Student: How does a small protein grip a site that combines an exposed strand edge, a hydrophobic patch and a rim of charged side chains? My target is a DUF411 domain-containing protein from an unclassified Halomonas, and my binder is a 65-residue minibinder.

Target: MTRLLKTLTLIGLLTGTGTVQADDHLPDKAVMFKTPNCGCCAGHAKHLEEQGIDVRVIHASPAQMAKTKAKAGVPHDARSCHTIAMGGYAIEGHVPTPAMKKLFKEKPDIDGIALAGMPTGTPGMPGPKEGPFKVKSFNGGTLSAFGDF

Starting binder: VSERRDYDLSDEELDRLADFIFRFQGMDPAEAARYYRDGLASDSFSPEFRALVEEVIESGVFARQ

Here is the predicted structure of the unmutated complex.
């Protein structure tokens, strides 16, 4: 049956098309919302730019930051000094690059990921890493563990 | 990047951008983009803001695979 053999060959070739490019590649564009004088936020923006990400910075007052975080669905307990939009996700705070790589590799159906506060040793922050960075995911206002990094 | 990419937006412009990026995620991305392009003619929006929205649309920061 020549059609069955051709279909099997086509399926074999299509398995190559079925290979998902699940790699650690980051999107090359981001938007960051921060207050004008946030030095650690600017430091994180620079860190992302050094990795080849084109970051556009939107200056926001504290009140505008709160509104933006609410629109992004960032739970109050997960909030930090800046909010990033990248690849259809919200990324809240000084999230380390390995956490972002996991996000874009797995592409979960969530609103975003967050690292609350300004932990020392994160991108844009001075000082040593004092333990694993406990990154959370958020979806519909619910926090869950995303990973330790 | 050596070039400054910092934006000072009006309250209305910032709310519109944040809505586009975050609140309308359930809307079809092409339809959301068309909606915001149609609204860019407003006298309350600067030429700089209009250019930024087009760059955000082209960048896909609001889009998931």
């Amino acid at each position: 049956m020549t059609r069955l053999l051709k279909t099997l060959t086509l399926i074999g070739l299509l398995t190559g098309t079925g290979t998902v490019q699940a790699d650690d590649h980051l999107p090359d564009k981001a938007v960051m919302f921060k207050t004008p004088n946030c030095g650690c936020c600017a430091g994180h923006a620079k860190h992302l730019e050094e990795q080849g990400i084109d970051v556009r910075v939107i200056h926001a007052s504290p009140a505008q930051m709160a509104k933006t975080k609410a629109k992004a669905g960032v739970p109050h307990d997960a909030r930090s000094c800046h909010t990033i939009a990248m690849g259809g996700y919200a990324i809240e705070g000084h999230v380390p690059t390995p956490a972002m790589k996991k996000l874009f590799k797995e592409k979960p159906d969530i609103d975003g990921i967050a690292l609350a506060g300004m932990p020392t040793g994160t991108p844009g922050m001075p000082g040593p890493k004092e333990g694993p960075f406990k990154v959370k995911s958020f979806n519909g206002g619910t926090l869950s563990a995303f990973g330790d990094f | 990047v050596s070039e400054r990419r910092d934006y000072d937006l009006s309250d209305e412009e910032l709310d519109r951008l944040a809505d586009f990026i975050f609140r309308f995620q359930g809307m079809d991305p092409a339809e959301a983009a068309r909606y915001y392009r149609d609204g860019l003619a407003s006298d309350s929006f600067s030429p700089e803001f209009r250019a930024l929205v087009e760059e955000v649309i082209e960048s896909g920061v609001f889009a998931r695979q």

Tutor: The starting model pairs a binder strand with the target's edge and lays the binder's first helix across the patch. Structures here are computed, and every verdict on binding is a prediction from a modeled interface, never a measurement. Each mutant is built on the incumbent, the best design so far, and compared with it.

Student: What happens with Tyr7Phe/Phe22Leu? Tyr7 lies on the strand against target Arg56 and Ile58. Phe22, on the first helix, nestles among target Phe33, Thr68, Lys71, Ala72, Ala85 and Ala90.

Tutor: The mutant ranks lower. Phe7 keeps the backbone pairing but loses Arg56, while Leu22 no longer reaches Lys71, Ala85 or Ala90. Leucine probably underfills the pocket, though either substitution could contribute.

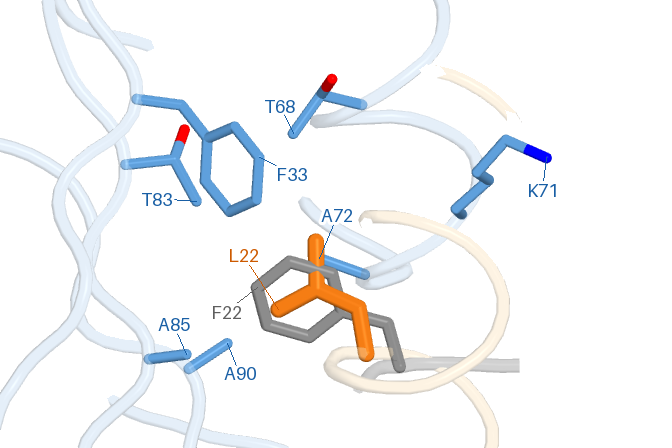
Phe22Leu near target Phe33, Lys71 and Ala85, with the old side chain gray, the new one orange and target residues blue. Dashes in these pictures mark polar contacts in a single prediction; the text follows the consensus of the predictions, so the two can differ.

Student: And Asp8Trp/Asp11Pro? Loop residue Asp8 hydrogen-bonds to target His59, and Asp11, early in the first helix, to target Gln64.

Tutor: The prediction hardly moves. Both bonds go, but Trp8 rests against target Pro36 and His59, perhaps compensating.

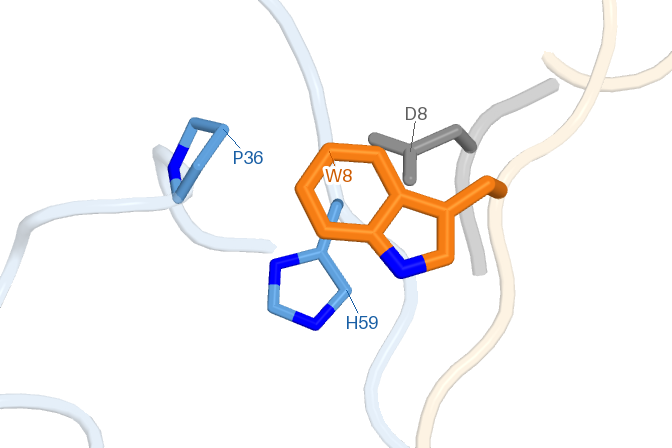
Asp8Trp beside target Pro36 and His59.

Student: What about Phe22Leu/Phe62Val? Phe22 occupies its pocket, while loop residue Phe62 only grazes target Gly88.

Tutor: This comes out behind. Leu22 retains just Phe33 and Ala72 on the target, and Val62 remains peripheral. Since both Leu22 mutants fall back, the smaller pocket residue is the likely cause.

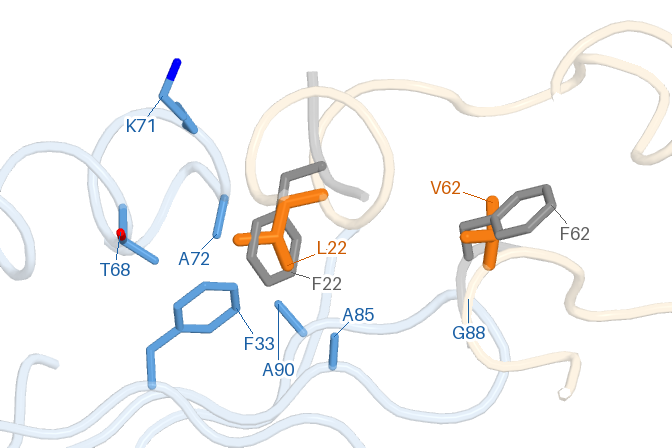
Phe22Leu/Phe62Val with target Phe33, Ala72 and Gly88.

Student: How does Gly39His/Glu55Asp fare? Gly39, in the second helix, has no lasting target contact. Glu55, in the third, forms a salt bridge with target Arg56.

Tutor: It ranks higher and becomes the incumbent. Asp55 keeps the bridge, and His39 stays off the interface. Elsewhere, binder Arg4 pairs with target Glu49, and binder Arg5 and Gln25 hydrogen-bond to the backbone of target Val55 and Ala90, respectively. The binder may settle differently, but neither substitution can be credited alone.

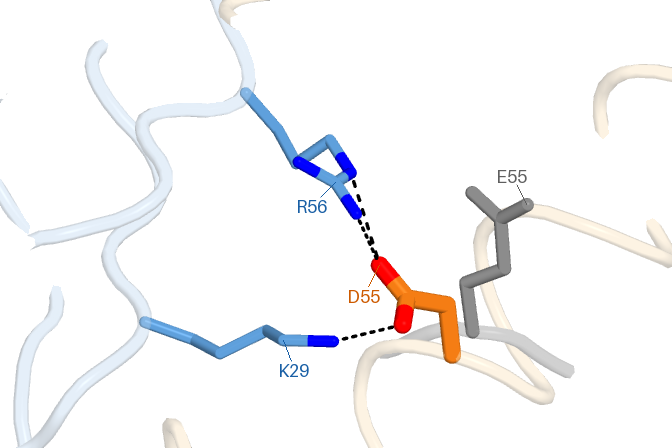
Glu55Asp near target Lys29 and Arg56.

Student: Suppose we take Glu3Ser/Arg5Gln. Loop residue Glu3 has a backbone hydrogen bond with target Asp54. Arg5 pairs with target Val55 and Val57 and leans against Arg56.

Tutor: The ranking is essentially unchanged. Ser3 drifts free and Gln5 merely brushes Val57, suggesting that this end of the strand contributes little.

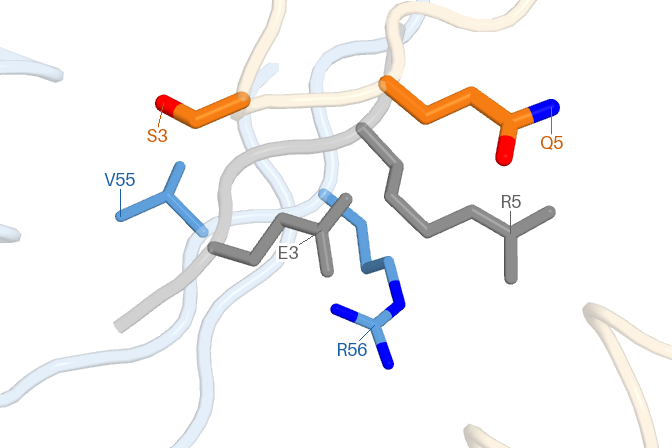
Glu3Ser/Arg5Gln near target Val55 and Arg56.

Student: And Asp55Tyr/Gln65Val? Asp55 bridges to target Arg56, and terminal Gln65 skims target Lys107.

Tutor: They come out level with the incumbent. Tyr55 lies against target Lys29 and Arg56 and hydrogen-bonds to Asp54, plausibly replacing the salt bridge. Val65 has no stable partner.

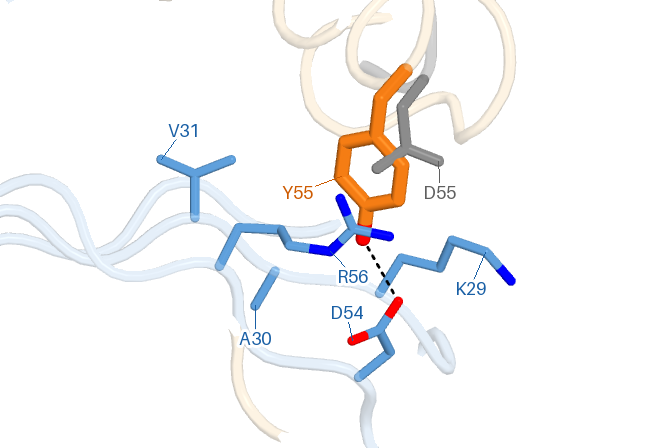
Asp55Tyr among target Lys29, Asp54 and Arg56.

Student: What of Leu14Phe/Phe22Met? Leu14, on the first helix, meets target Ile58, Ala60 and Gln64, and Phe22 sits in the pocket beside target Phe33.

Tutor: The pair is expected to hurt. Phe14 adds contact with Phe33, and Met22 gains target Thr68 but loses Ala90. A flexible chain may replace a rigid ring poorly, or Phe14 may crowd its neighbors; the contacts don't settle it.

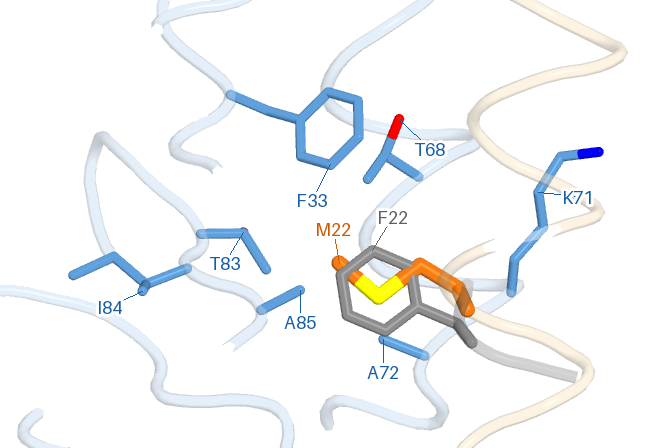
Phe22Met among target Phe33, Thr68, Lys71 and Ala85.

Student: Consider Asp8Asn/Leu17Asp. Asp8 bonds to target His59, while Leu17, on the first helix, covers target Phe33 and Ile58.

Tutor: That ranks far lower. Asn8 preserves the hydrogen bond, but Asp17 scarcely reaches either hydrophobic partner. Position 8 has already tolerated tryptophan, so I suspect the carboxylate, which is costly to remove from water beside nonpolar groups.

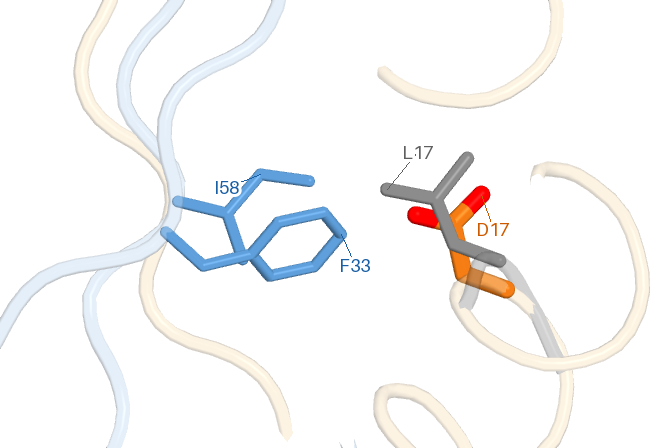
Leu17Asp facing target Phe33 and Ile58.

Student: What does Tyr7Leu/Phe45Leu do? Tyr7 spans target Arg56 and Ile58, and loop residue Phe45 makes no persistent target contact.

Tutor: It falls far behind in the prediction. Leu7 keeps its backbone bonds and Ile58 but loses Arg56, and binder Arg5 comes unpaired. The tyrosine may brace the strand, although Leu45, still off the interface, could disturb the binder's own fold.

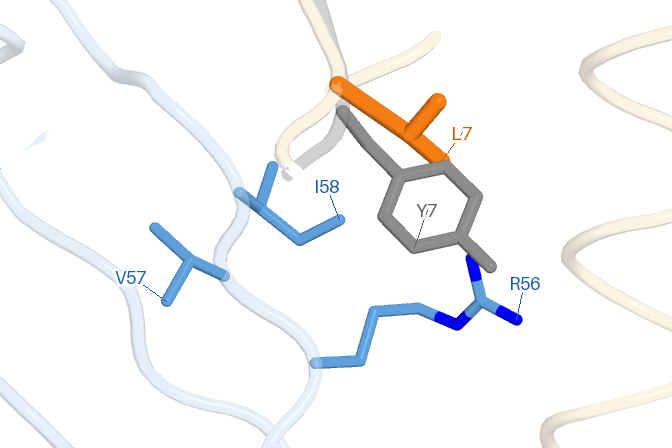
Tyr7Leu beside target Arg56, Val57 and Ile58.

Student: And Asp55Glu/Ala63Pro? Asp55 holds the bridge to target Arg56, and loop residue Ala63 lightly touches target Gly87 and Gly88.

Tutor: Neither gain nor loss is predicted. Glu55 keeps the bridge and Pro63 stays marginal. Either acid seems to serve, which cautions against crediting Asp55 for the earlier improvement.

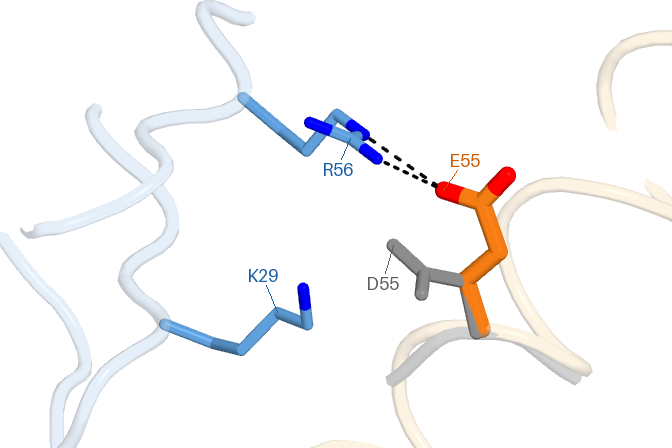
Asp55Glu near target Lys29 and Arg56.

Student: How about Asp19Asn/Ala63Trp? Asp19, on the first helix, forms a salt bridge with target Lys71, and Ala63 borders the target's glycine pair.

Tutor: It ranks about the same. Asn19 still touches Lys71 without the charge, and even Trp63 hardly engages the glycines. That bridge looks dispensable, perhaps because water competes for it.

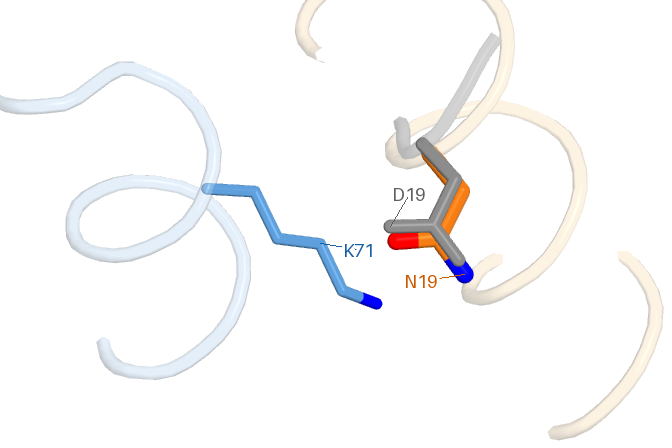
Asp19Asn beside target Lys71.

Student: What follows from Glu3Arg/Ala63Ser? Glu3 has its backbone bond with target Asp54, and Ala63 skirts target Gly87 and Gly88.

Tutor: This mutant comes out ahead and is the new incumbent. Arg3 only brushes target Glu49, Asp54 and Val55, and Ser63 stays marginal. The salt bridges of binder Arg4 and Asp19 actually disappear, so the contacts don't explain the gain. A positive charge near the target's acids might be favorable, but the substitutions aren't separated.

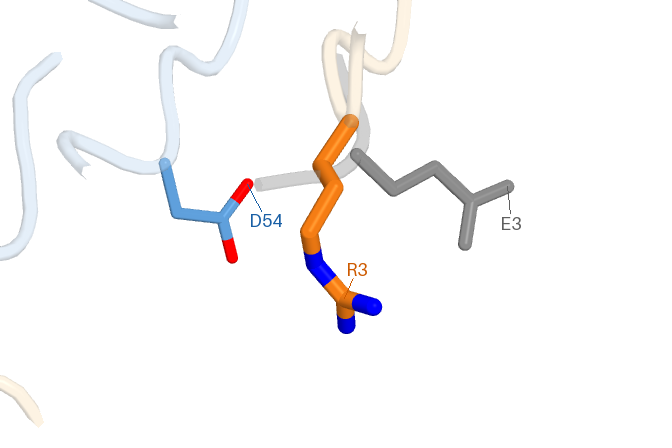
Glu3Arg near target Asp54.

Student: And Asp19Gln/Ile21Phe? Asp19 rests against target Lys71, and Ile21, on the same helix, against target Val31 and Phe33.

Tutor: They are expected to hurt badly. Gln19 keeps Lys71 and Phe21 adds target Ala85, but binder Val61 loses target Val31, and binder Gln25 loses target Tyr89 and Ala90. Because an amide was tolerated at 19, the likelier problem is the ring displacing its neighbors.

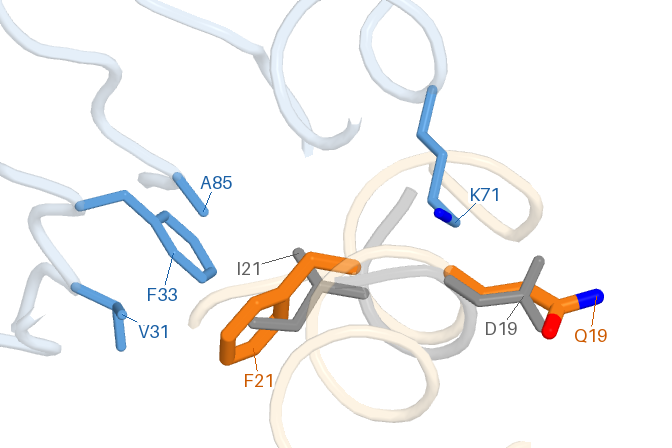
Asp19Gln/Ile21Phe with target Val31, Phe33, Lys71 and Ala85.

Student: What about Ser2Asn/Asp11Glu? Ser2, in the opening loop, has no regular partner, and Asp11 now just grazes target Gln64.

Tutor: The prediction is a tie. Asn2 skims target Glu49, and Glu11 skims target Gln64 and Lys67, probably too loosely to matter.

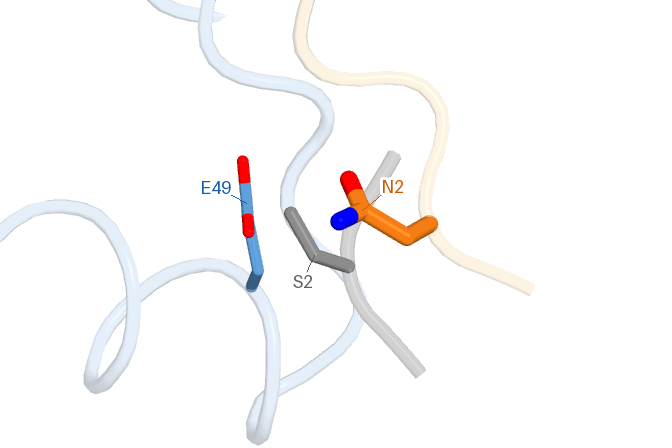
Ser2Asn near target Glu49.

Student: How does Ala18Leu/Gln65Thr compare? Ala18, on the first helix, sits against target Phe33 and Thr68, while Gln65 is faintly in touch with target Lys107.

Tutor: It ranks much lower. Leu18 additionally reaches target Lys67 and Lys71, but binder Leu14 loses target Ile58 and Ala60, and binder Asp15 loses its bridge to Lys71. Thr65 is detached, as the tolerated valine was, so leucine probably props the helix away from the surface.

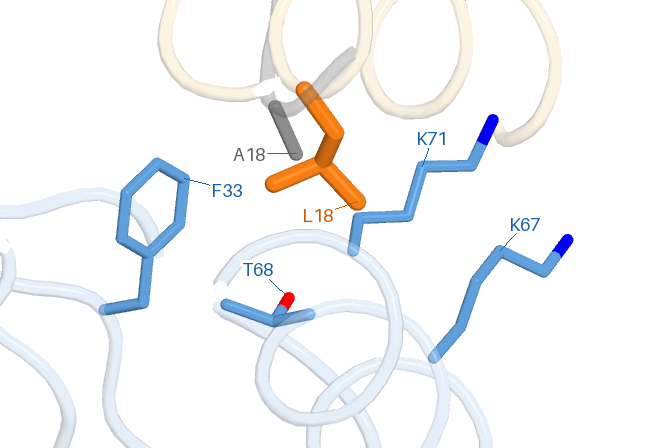
Ala18Leu among target Phe33, Lys67, Thr68 and Lys71.

Student: And Tyr7Gln/Ile21Val? Tyr7 pairs with target Val57 and His59 while covering Arg56 and Ile58. Ile21 meets target Val31 and Phe33.

Tutor: This comes out far behind. Gln7 loses the backbone pairing, neighboring strand contacts fail, and Val21 only grazes target Ala85. Both substitutions remove nonpolar surface, so either could be responsible.

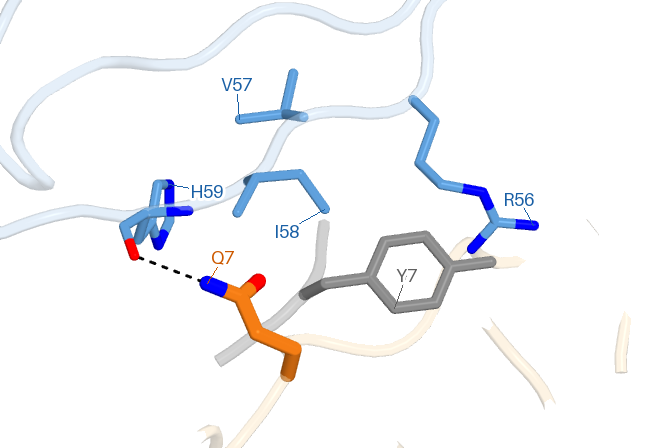
Tyr7Gln beside target Arg56, Val57, Ile58 and His59.

Student: Which design is best overall?

Tutor: The one carrying Glu3Arg/Gly39His/Glu55Asp/Ala63Ser. It ranks far higher than the start, with a confidently predicted interface.

Final binder: VSRRRDYDLSDEELDRLADFIFRFQGMDPAEAARYYRDHLASDSFSPEFRALVEDVIESGVFSRQ

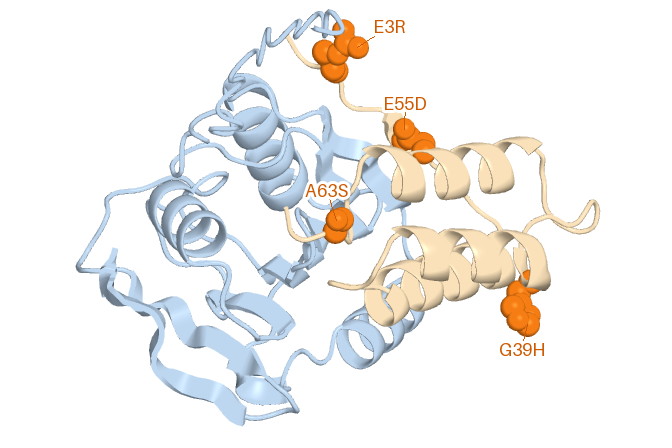
The final complex, with the target pale blue, the binder pale orange and side chains that differ from the start as orange spheres.

Student: So what does this target want?

Tutor: The predictions favor a strand paired with target Val57 and His59, with binder Tyr7 lying over target Arg56 and Ile58. Around target Phe33, they favor a closely fitted helix face: leucines at binder positions 14 and 17, a small alanine at 18, a branched isoleucine at 21 and an aromatic Phe22 in the pocket. Binder Gln25, Val61 and Arg64 add hydrogen bonds to the target backbone around Gly88, though their roles are untested.

Binder positions 8, 11, 19, 55 and 63 look permissive, and the improvements arise outside the hydrophobic core. Because the substitutions come in pairs, individual preferences remain inferences, but the predictions argue against charge at 17, extra bulk at 18 or 21, and giving up the rings at 7 and 22.